The target was a YhbY family RNA-binding protein from Erysipelotrichia.

Target sequence: MLSNKDRQELFALSNKLKIRYIIGKDNLSAKVFEMLDKALTANELIKVSINKHAEGEVEFFAKSISEKLGCFLIKIVGRTIVLYRQSPKRKVK

Starting binder sequence: SSPAGIAEAAKFFRDNFDVPPKFASRVVNLAVGGGAAAAEEEDEEEVEAAEFLAENLQANGVETPAEAIQFFKDNREEVQELIKDLLLQ

Here is the predicted structure of the unmutated complex.
């Protein structure tokens, strides 16, 4: 479980991330979930940008992804979602 | 995917996003060309950036050069931000 302090630290780290993943206007698909699952396994902390024409609110995408992939929603900034999932195998930042 | 279609999509990407021609070709070939772009040069950052962007295209259902063009049109702002993050810092 993540404390509020942990969430704040993870959000601060996310501001330095150089990678982001795009969800296009065609919404969530199995391929998108597969990409994000691999991304969380490799990086633990990622940013996901939701196309402005995608159907649904950003909160819907955040909930759907966190439930499907078993990851934590750290923060929503505009249409960008910061996600975290501890990984037994991870890359050095 | 046809070689002519791939070249057209690469030209569109290059011209509309102001990226190097070799980068544009690599991204489109990786996403829809089925061929591994051999790392002919030692610019590992650019190769990794192209692989990452191609992965984004594939995850979003891009399977053809025409779909690649449409993705770039539909997601211009997101792609521009990603290119900035990956290449221009």
């Amino acid at each position: 479980m993540l404390s509020n302090k942990d969430r704040q630290e993870l959000f601060a780290l996310s501001n330095k991330l150089k990678i982001r993943y795009i969800i296009g206007k065609d919404n969530l698909s199995a391929k998108v979930f597969e990409m994000l699952d691999k991304a969380l396994t490799a990086n633990e902390l990622i940013k996901v940008s939701i196309n402005k024409h995608a159907e649904g609110e950003v909160e819907f995408f955040a909930k759907s992804i966190s439930e499907k992939l078993g990851c934590f929603l750290i923060k929503i900034v505009g249409r960008t979602i910061v996600l975290y999932r501890q990984s037994p195998k991870r890359k050095v930042k | 995917s046809s070689p002519a279609g791939i070249a057209e999509a690469a030209k569109f990407f290059r011209d509309n996003f102001d990226v190097p021609p070799k980068f544009a070709s690599r991204v489109v070939n990786l996403a829809v060309g089925g061929g591994a772009a051999a790392a002919e040069e030692e610019d590992e950052e650019e190769v990794e950036a192209a692989e990452f962007l191609a992965e984004n295209l594939q995850a979003n259902g891009v399977e053809t050069p025409a779909e690649a063009i449409q993705f770039f049109k539909d997601n211009r702002e997101e792609v521009q931000e990603l290119i900035k993050d990956l290449l221009l810092q």

All structures and binding outcomes described here were computed, and no experiment has yet tested them.

### Mutant 1: Q58L

The first substitution was made in the starting design, which served as the initial current lead. Binder Q58, on helix 3, lay at the very edge of contact with the target's K31. What Q58L was predicted to do to binding, relative to the current lead, was essentially nothing, and it was not carried forward. L58 kept the same marginal contact with K31. A side chain so peripheral probably had little to gain or lose.

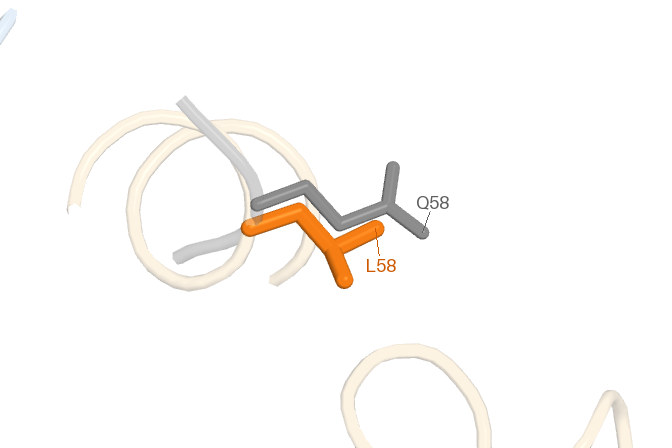
Close-up of binder Q58L, with the old side chain in gray and the new one in orange; no target residue is close enough to be drawn. Throughout, dashed lines are the polar contacts of just the one model drawn; the text follows the consensus of the predictions, so the two can differ.

### Mutant 2: N60D/E77V/D85I

Binder N60, on helix 3, hydrogen-bonded through its side chain to the backbone of the target's I22 and G24. On helix 4, E77 formed a salt bridge with target K52, while D85 sat against K18 and formed a salt bridge with R20. The triple substitution was predicted to reduce affinity for the target, so the lead stood. The model gave no reliable placement for the new side chains. Isoleucine cannot replace the charge pairing of D85, a likely contributor, but the three effects were not separated.

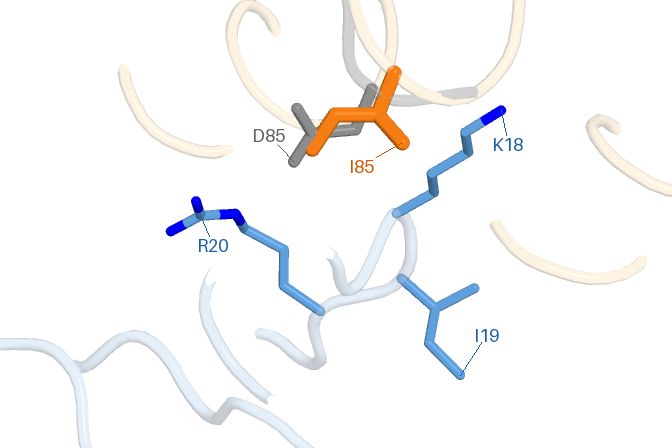
Close-up of binder D85I, laid onto the earlier design's pose, near target K18, I19 and R20.

### Mutant 3: N60F/E78D

N60 again gave up its side-chain hydrogen bonds to the backbone of target I22 and G24. E78, on helix 4, rested against target I22 and N51. The mutant was predicted to bind the target less tightly than the current lead and was set aside. Neither new side chain could be placed with confidence. Phenylalanine has no polar side-chain group with which to replace the hydrogen bonds of N60, which may explain part of the loss.

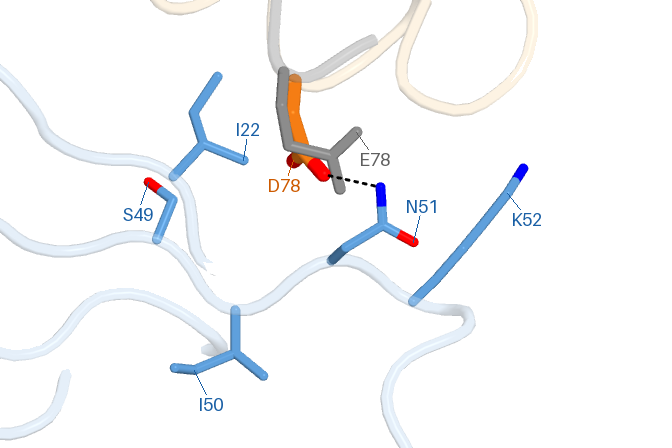
Close-up of binder E78D near target I22, S49, I50, N51 and K52.

### Mutant 4: F52V

Binder F52, on helix 3, lay against the target's I19, R20 and Y21. In silico, F52V was expected to raise affinity for the target, and it became the current lead. V52 kept contact with I19 and Y21 but gave up R20. A smaller hydrophobic side chain apparently sufficed beside I19 and Y21, although the contacts alone do not explain the gain.

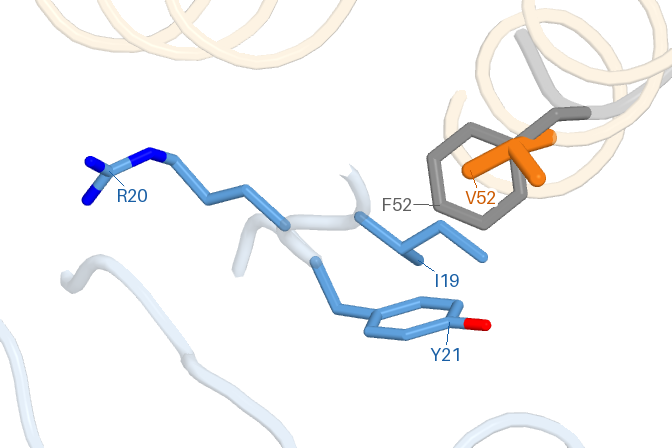
Close-up of binder F52V near target I19, R20 and Y21.

### Mutant 5: N56M/N75L

In the new lead, the side chain of binder N56, on helix 3, hydrogen-bonded to the backbone of target R20 and I22 and rested on Y21. N75, on helix 4, hydrogen-bonded to target N51. What N56M/N75L was predicted to do to binding, relative to the current lead, was reduce it by a large margin, and the lead was kept. The model could not settle either new side chain. Both replacements were hydrophobic and could not restore the lost hydrogen bonds, a probable cause.

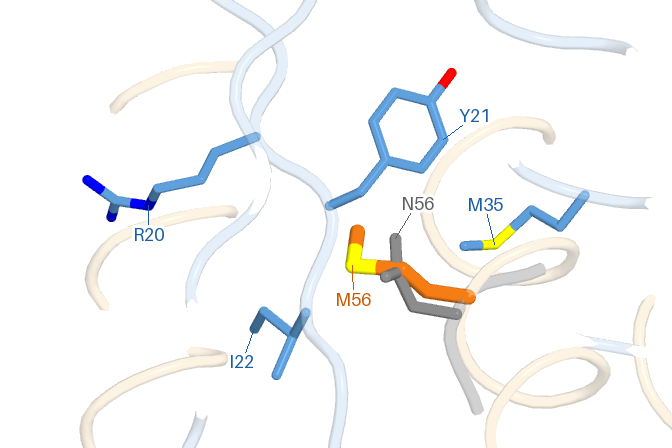
Close-up of binder N56M near target R20, Y21, I22 and M35.

### Mutant 6: A59V/E77Y/E81D

Binder A59, on helix 3, touched target K31 and M35. On helix 4, E77 paired with K52 and E81 lay against R20. The combined substitution was predicted to reduce affinity for the target, and the lead was unchanged. V59 contacted V32 and M35 but no longer K31, Y77 found no lasting partner, and D81 only grazed R20. Nearby, E78 lost its side-chain hydrogen bond to the backbone of K52. The shorter acid at 81 probably reached R20 less well, though no single change can be blamed.

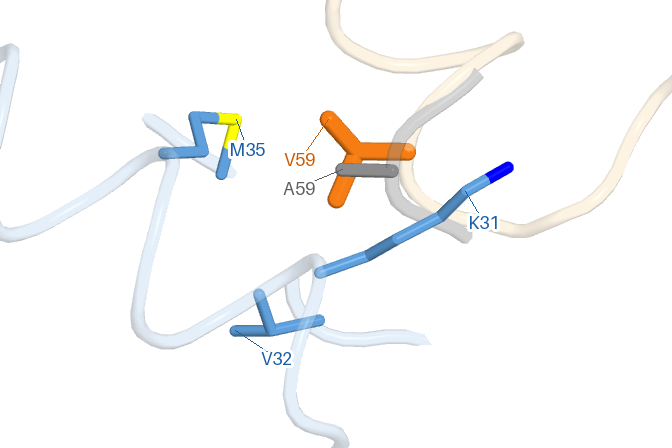
Close-up of binder A59V near target K31, V32 and M35.

### Mutant 7: E45I/F71W/L82N

Binder E45, on helix 3, formed a salt bridge with target K18. On helix 4, F71 lay against I22, and L82 covered R20 and I22. The mutant was predicted to bind the target less tightly than the current lead and was not adopted. I45 only brushed I19, W71 stayed on I22, and N82 kept R20, adding a side-chain hydrogen bond to its backbone, but left I22. E48 gained contact with I19 and A59 with V32, while D85 lost its contact with K18 and its salt bridge with K47. Weaker charge pairing with the target's lysines was a plausible cause.

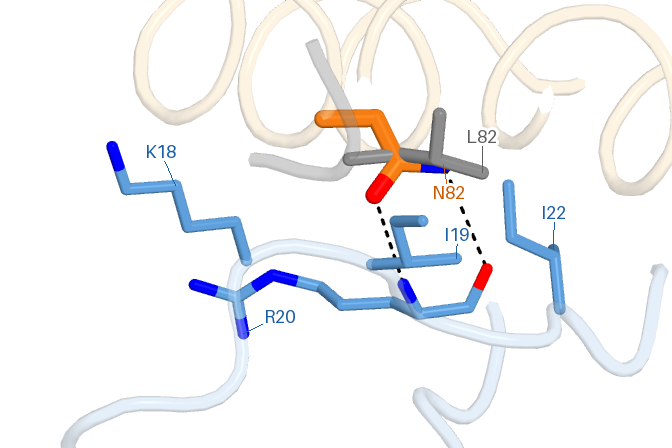
Close-up of binder L82N near target K18, I19, R20 and I22.

### Mutant 8: N56A/D85E

Binder N56 supplied side-chain hydrogen bonds to the backbone of target R20 and I22 and lay against Y21. D85 rested on K18 and formed salt bridges with R20 and K47. In silico, N56A/D85E was expected to lower affinity for the target greatly, so the lead remained. A56 made only slight contact with I22 and M35. E85 kept both salt bridges but not its contact with K18. Alanine's inability to hydrogen-bond through its side chain was the likelier problem, since the charge at 85 was conserved.

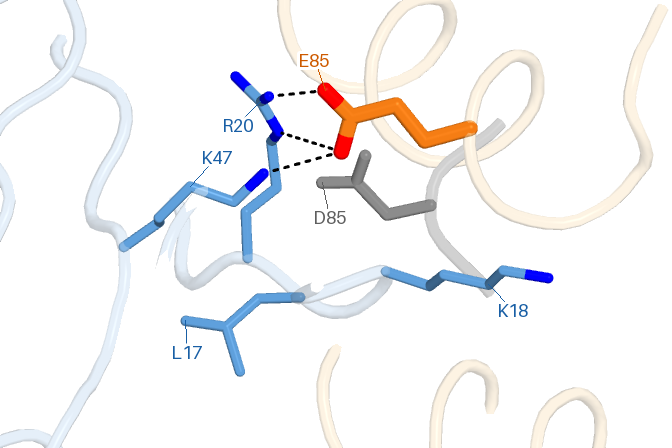
Close-up of binder D85E near target L17, K18, R20 and K47.

### Mutant 9: K22R/Q58R/R76F

Binder K22, on helix 2, and R76, on helix 4, had no lasting target contact, and Q58 sat at the margin of K31. What the triple substitution was predicted to do to binding, relative to the current lead, was essentially nothing, and it was not retained. R22 and F76 also found no partner, and R58 stayed at the edge of K31. These positions were probably too remote to matter much.

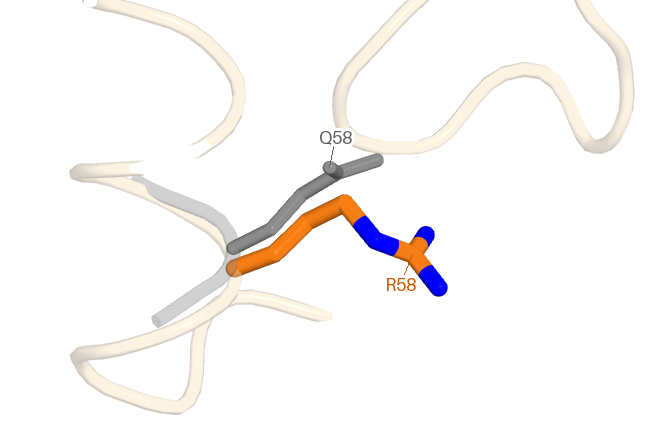
Close-up of binder Q58R; no target residue is close enough to be drawn.

### Mutant 10: N75Y

Binder N75 hydrogen-bonded to target N51. The N75Y substitution, tested alone, was predicted to reduce affinity for the target and was dropped. Y75 lay against G24 and N51 and made a side-chain hydrogen bond to the backbone of K25. In exchange, V52 lost I19, F71 lost I22, and the backbone of D74 lost its hydrogen bond to N51. The bulk of tyrosine probably disturbed its neighbors more than its own contacts repaid.

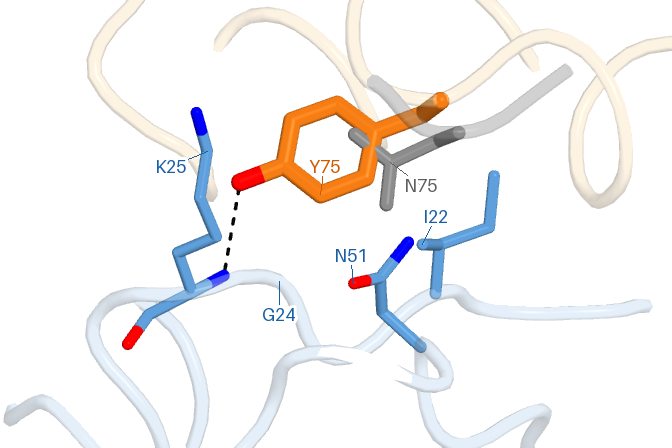
Close-up of binder N75Y near target I22, G24, K25 and N51.

### Mutant 11: E48M

Binder E48, on helix 3, made only slight contact with target I19. The mutant was predicted to bind the target about as tightly as the current lead, which stayed in place. M48 lay more fully against I19, a reasonable match between hydrophobic side chains, but this brought no predicted benefit.

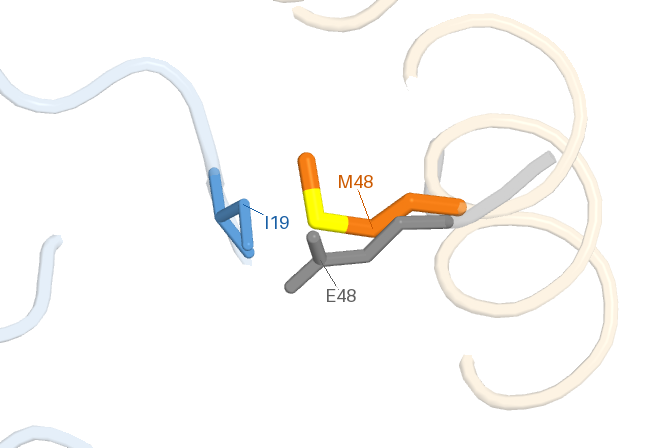
Close-up of binder E48M near target I19.

### Mutant 12: D15E/A38D/E78I

Binder D15, on helix 1, and A38, in a loop, had no lasting target contact. E78 touched target I22 and N51, and its side chain hydrogen-bonded to the backbone of K52. In silico, the triple substitution was expected to raise affinity for the target, and all three changes were carried forward. I78 lay against I22, S49 and N51, and A59 gained V32, while E77 lost its salt bridge with K52. The hydrophobic match between I78 and I22 may have helped, but E78I was not tested alone.

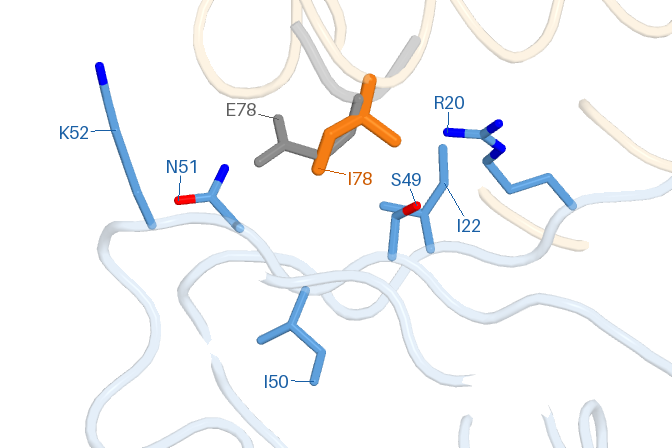
Close-up of binder E78I near target R20, I22, S49, I50, N51 and K52.

### Mutant 13: E48D/N75H

In this lead, binder E48 formed a salt bridge with target K91, and N75 hydrogen-bonded to N51. What E48D/N75H was predicted to do to binding, relative to the current lead, was reduce it severely, and neither change was kept. D48 had no lasting partner, whereas H75 kept the hydrogen bond and also lay against N51. Because E48M had been neutral in an earlier lead, the bulkier H75 was the likelier culprit, though this remained unproven.

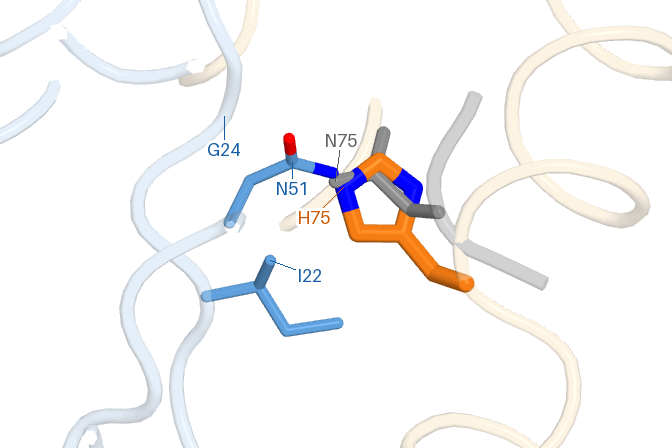
Close-up of binder N75H near target I22, G24 and N51.

### Mutant 14: N60P/I78A/E81V

Binder N60 hydrogen-bonded through its side chain to the backbone of target I22 and G24. I78 covered I22, S49 and N51, and E81 made slight contact with R20. The combination was predicted to reduce affinity for the target sharply, and the lead was retained. None of the new side chains had a dependable position. Proline lacks the polar side chain of N60, and alanine offers less hydrophobic surface than I78; either could have contributed.

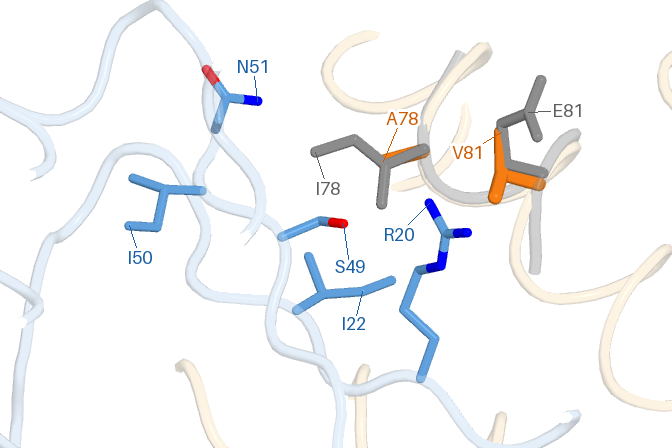
Close-up of binder I78A and E81V, laid onto the earlier design's pose, near target R20, I22, S49, I50 and N51.

### Mutant 15: N56Q/L82A

The side chain of binder N56 hydrogen-bonded to the backbone of target R20 and I22, and also touched Y21 and I22. L82 lay against R20 and I22. The mutant was predicted to bind the target more tightly than the current lead, and both substitutions were adopted. Q56 kept Y21, I22 and the hydrogen bond to I22, lost the one to R20, and gained M35. A82 kept only R20, which E81 now also covered. V52 lost Y21, and A59 lost K31 and V32. The longer, still polar Q56 probably helped by reaching M35, but its effect was not isolated from L82A.

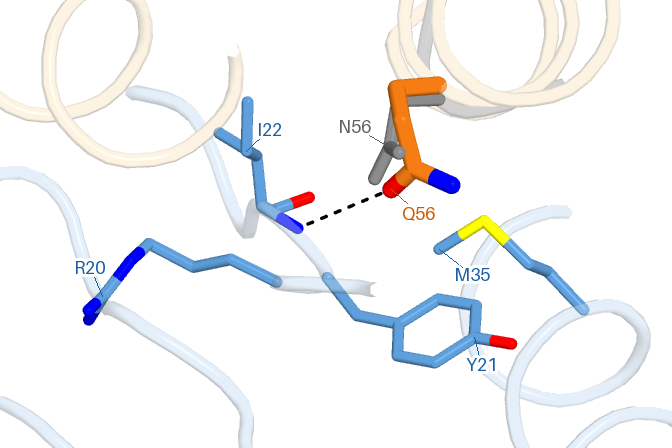
Close-up of binder N56Q near target R20, Y21, I22 and M35.

### Mutant 16: A66E/D85E/L88Y

Binder A66, on helix 4, and L88, in a loop, had no lasting target contact. D85 lay against K18 and formed salt bridges with R20 and K47. In silico, the triple substitution was expected to raise affinity for the target, and all three changes entered the lead. E85 preserved every contact of D85, while E66 and Y88 found no partner. Q56 regained its side-chain hydrogen bond to the backbone of R20, A59 regained K31, and I78 lost N51. Position 85 kept its negative charge, which suits R20 and K47, but the contacts do not show which change produced the gain.

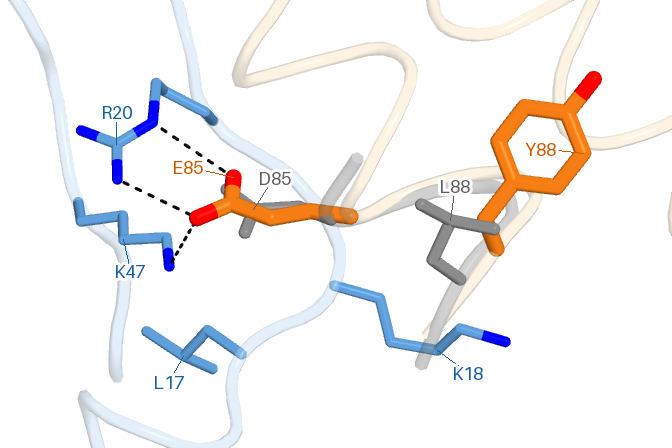
Close-up of binder D85E and L88Y near target L17, K18, R20 and K47.

### Mutant 17: Q56A/A59I/D74E

Binder Q56 hydrogen-bonded through its side chain to the backbone of target R20 and I22 and touched Y21 and M35. A59 lay against K31 and M35. D74, on helix 4, touched K25 and formed a salt bridge with it, while its backbone hydrogen-bonded to N51. What the triple substitution was predicted to do to binding, relative to the current lead, was reduce it by a wide margin, and it was rejected. No new side chain was placed reliably. Alanine at 56 could not make the side-chain hydrogen bonds of Q56, a likely part of the loss.

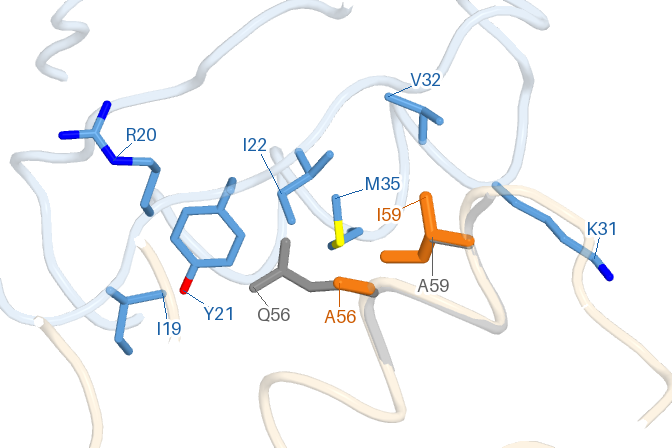
Close-up of binder Q56A and A59I, laid onto the earlier design's pose, near target I19, R20, Y21, I22, K31, V32 and M35.

### Final design

The best design was therefore the lead from mutant 16, carrying D15E, A38D, F52V, N56Q, A66E, E78I, L82A, D85E and L88Y. It was predicted to bind far more tightly than the starting design.

Final binder sequence: SSPAGIAEAAKFFRENFDVPPKFASRVVNLAVGGGAADAEEEDEEEVEAAEVLAEQLQANGVETPEEAIQFFKDNREIVQEAIKELLYQ

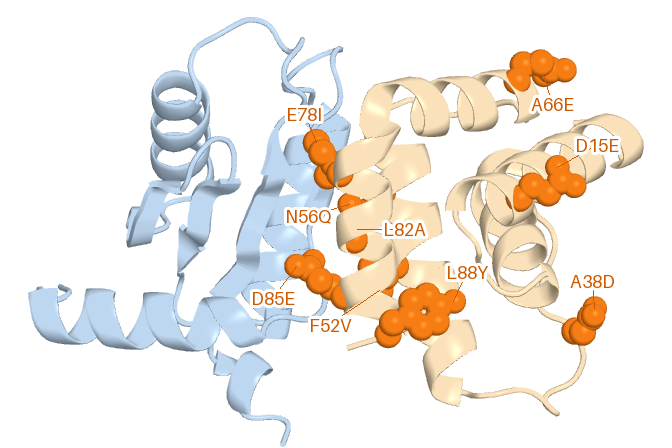
The whole final complex, with the target in pale blue, the binder in pale orange, and side chains that differ from the start as orange spheres.

### What this target wants from a binder

The predictions favored two neighboring binder helices, 3 and 4, that combine side-chain hydrogen bonds, modest hydrophobic contacts and well-placed acids. On helix 3, position 56 called for a polar side chain that can bond to the backbone of target R20 and I22. Glutamine was the best found, while alanine and methionine appeared only in much weaker mutants. N60 served I22 and G24 in a similar way, and every mutant that replaced it was predicted to be worse, always alongside other changes. Valine was favored over phenylalanine at 52, the clearest gain because it was tested alone. A small alanine at 59 was the safest choice, since valine and isoleucine appeared only in losing combinations.

On helix 4, N75 was best left alone: tyrosine was worse by itself, and leucine and histidine accompanied large losses. Isoleucine at 78 suited I22, while an acid at 85 matched R20 and K47. D74 paired with K25, and its only replacement, glutamate, came in a failing combination. Phenylalanine at 71 and glutamate at 81 were also worth keeping, with less certainty.

The main things to avoid were losing the polar side chains at 56 and 60, adding bulk at 75, and removing the acid at 85. By contrast, position 58 tolerated leucine and arginine, and the salt bridge from E77 to K52 seemed dispensable, since it was absent from an improved mutant.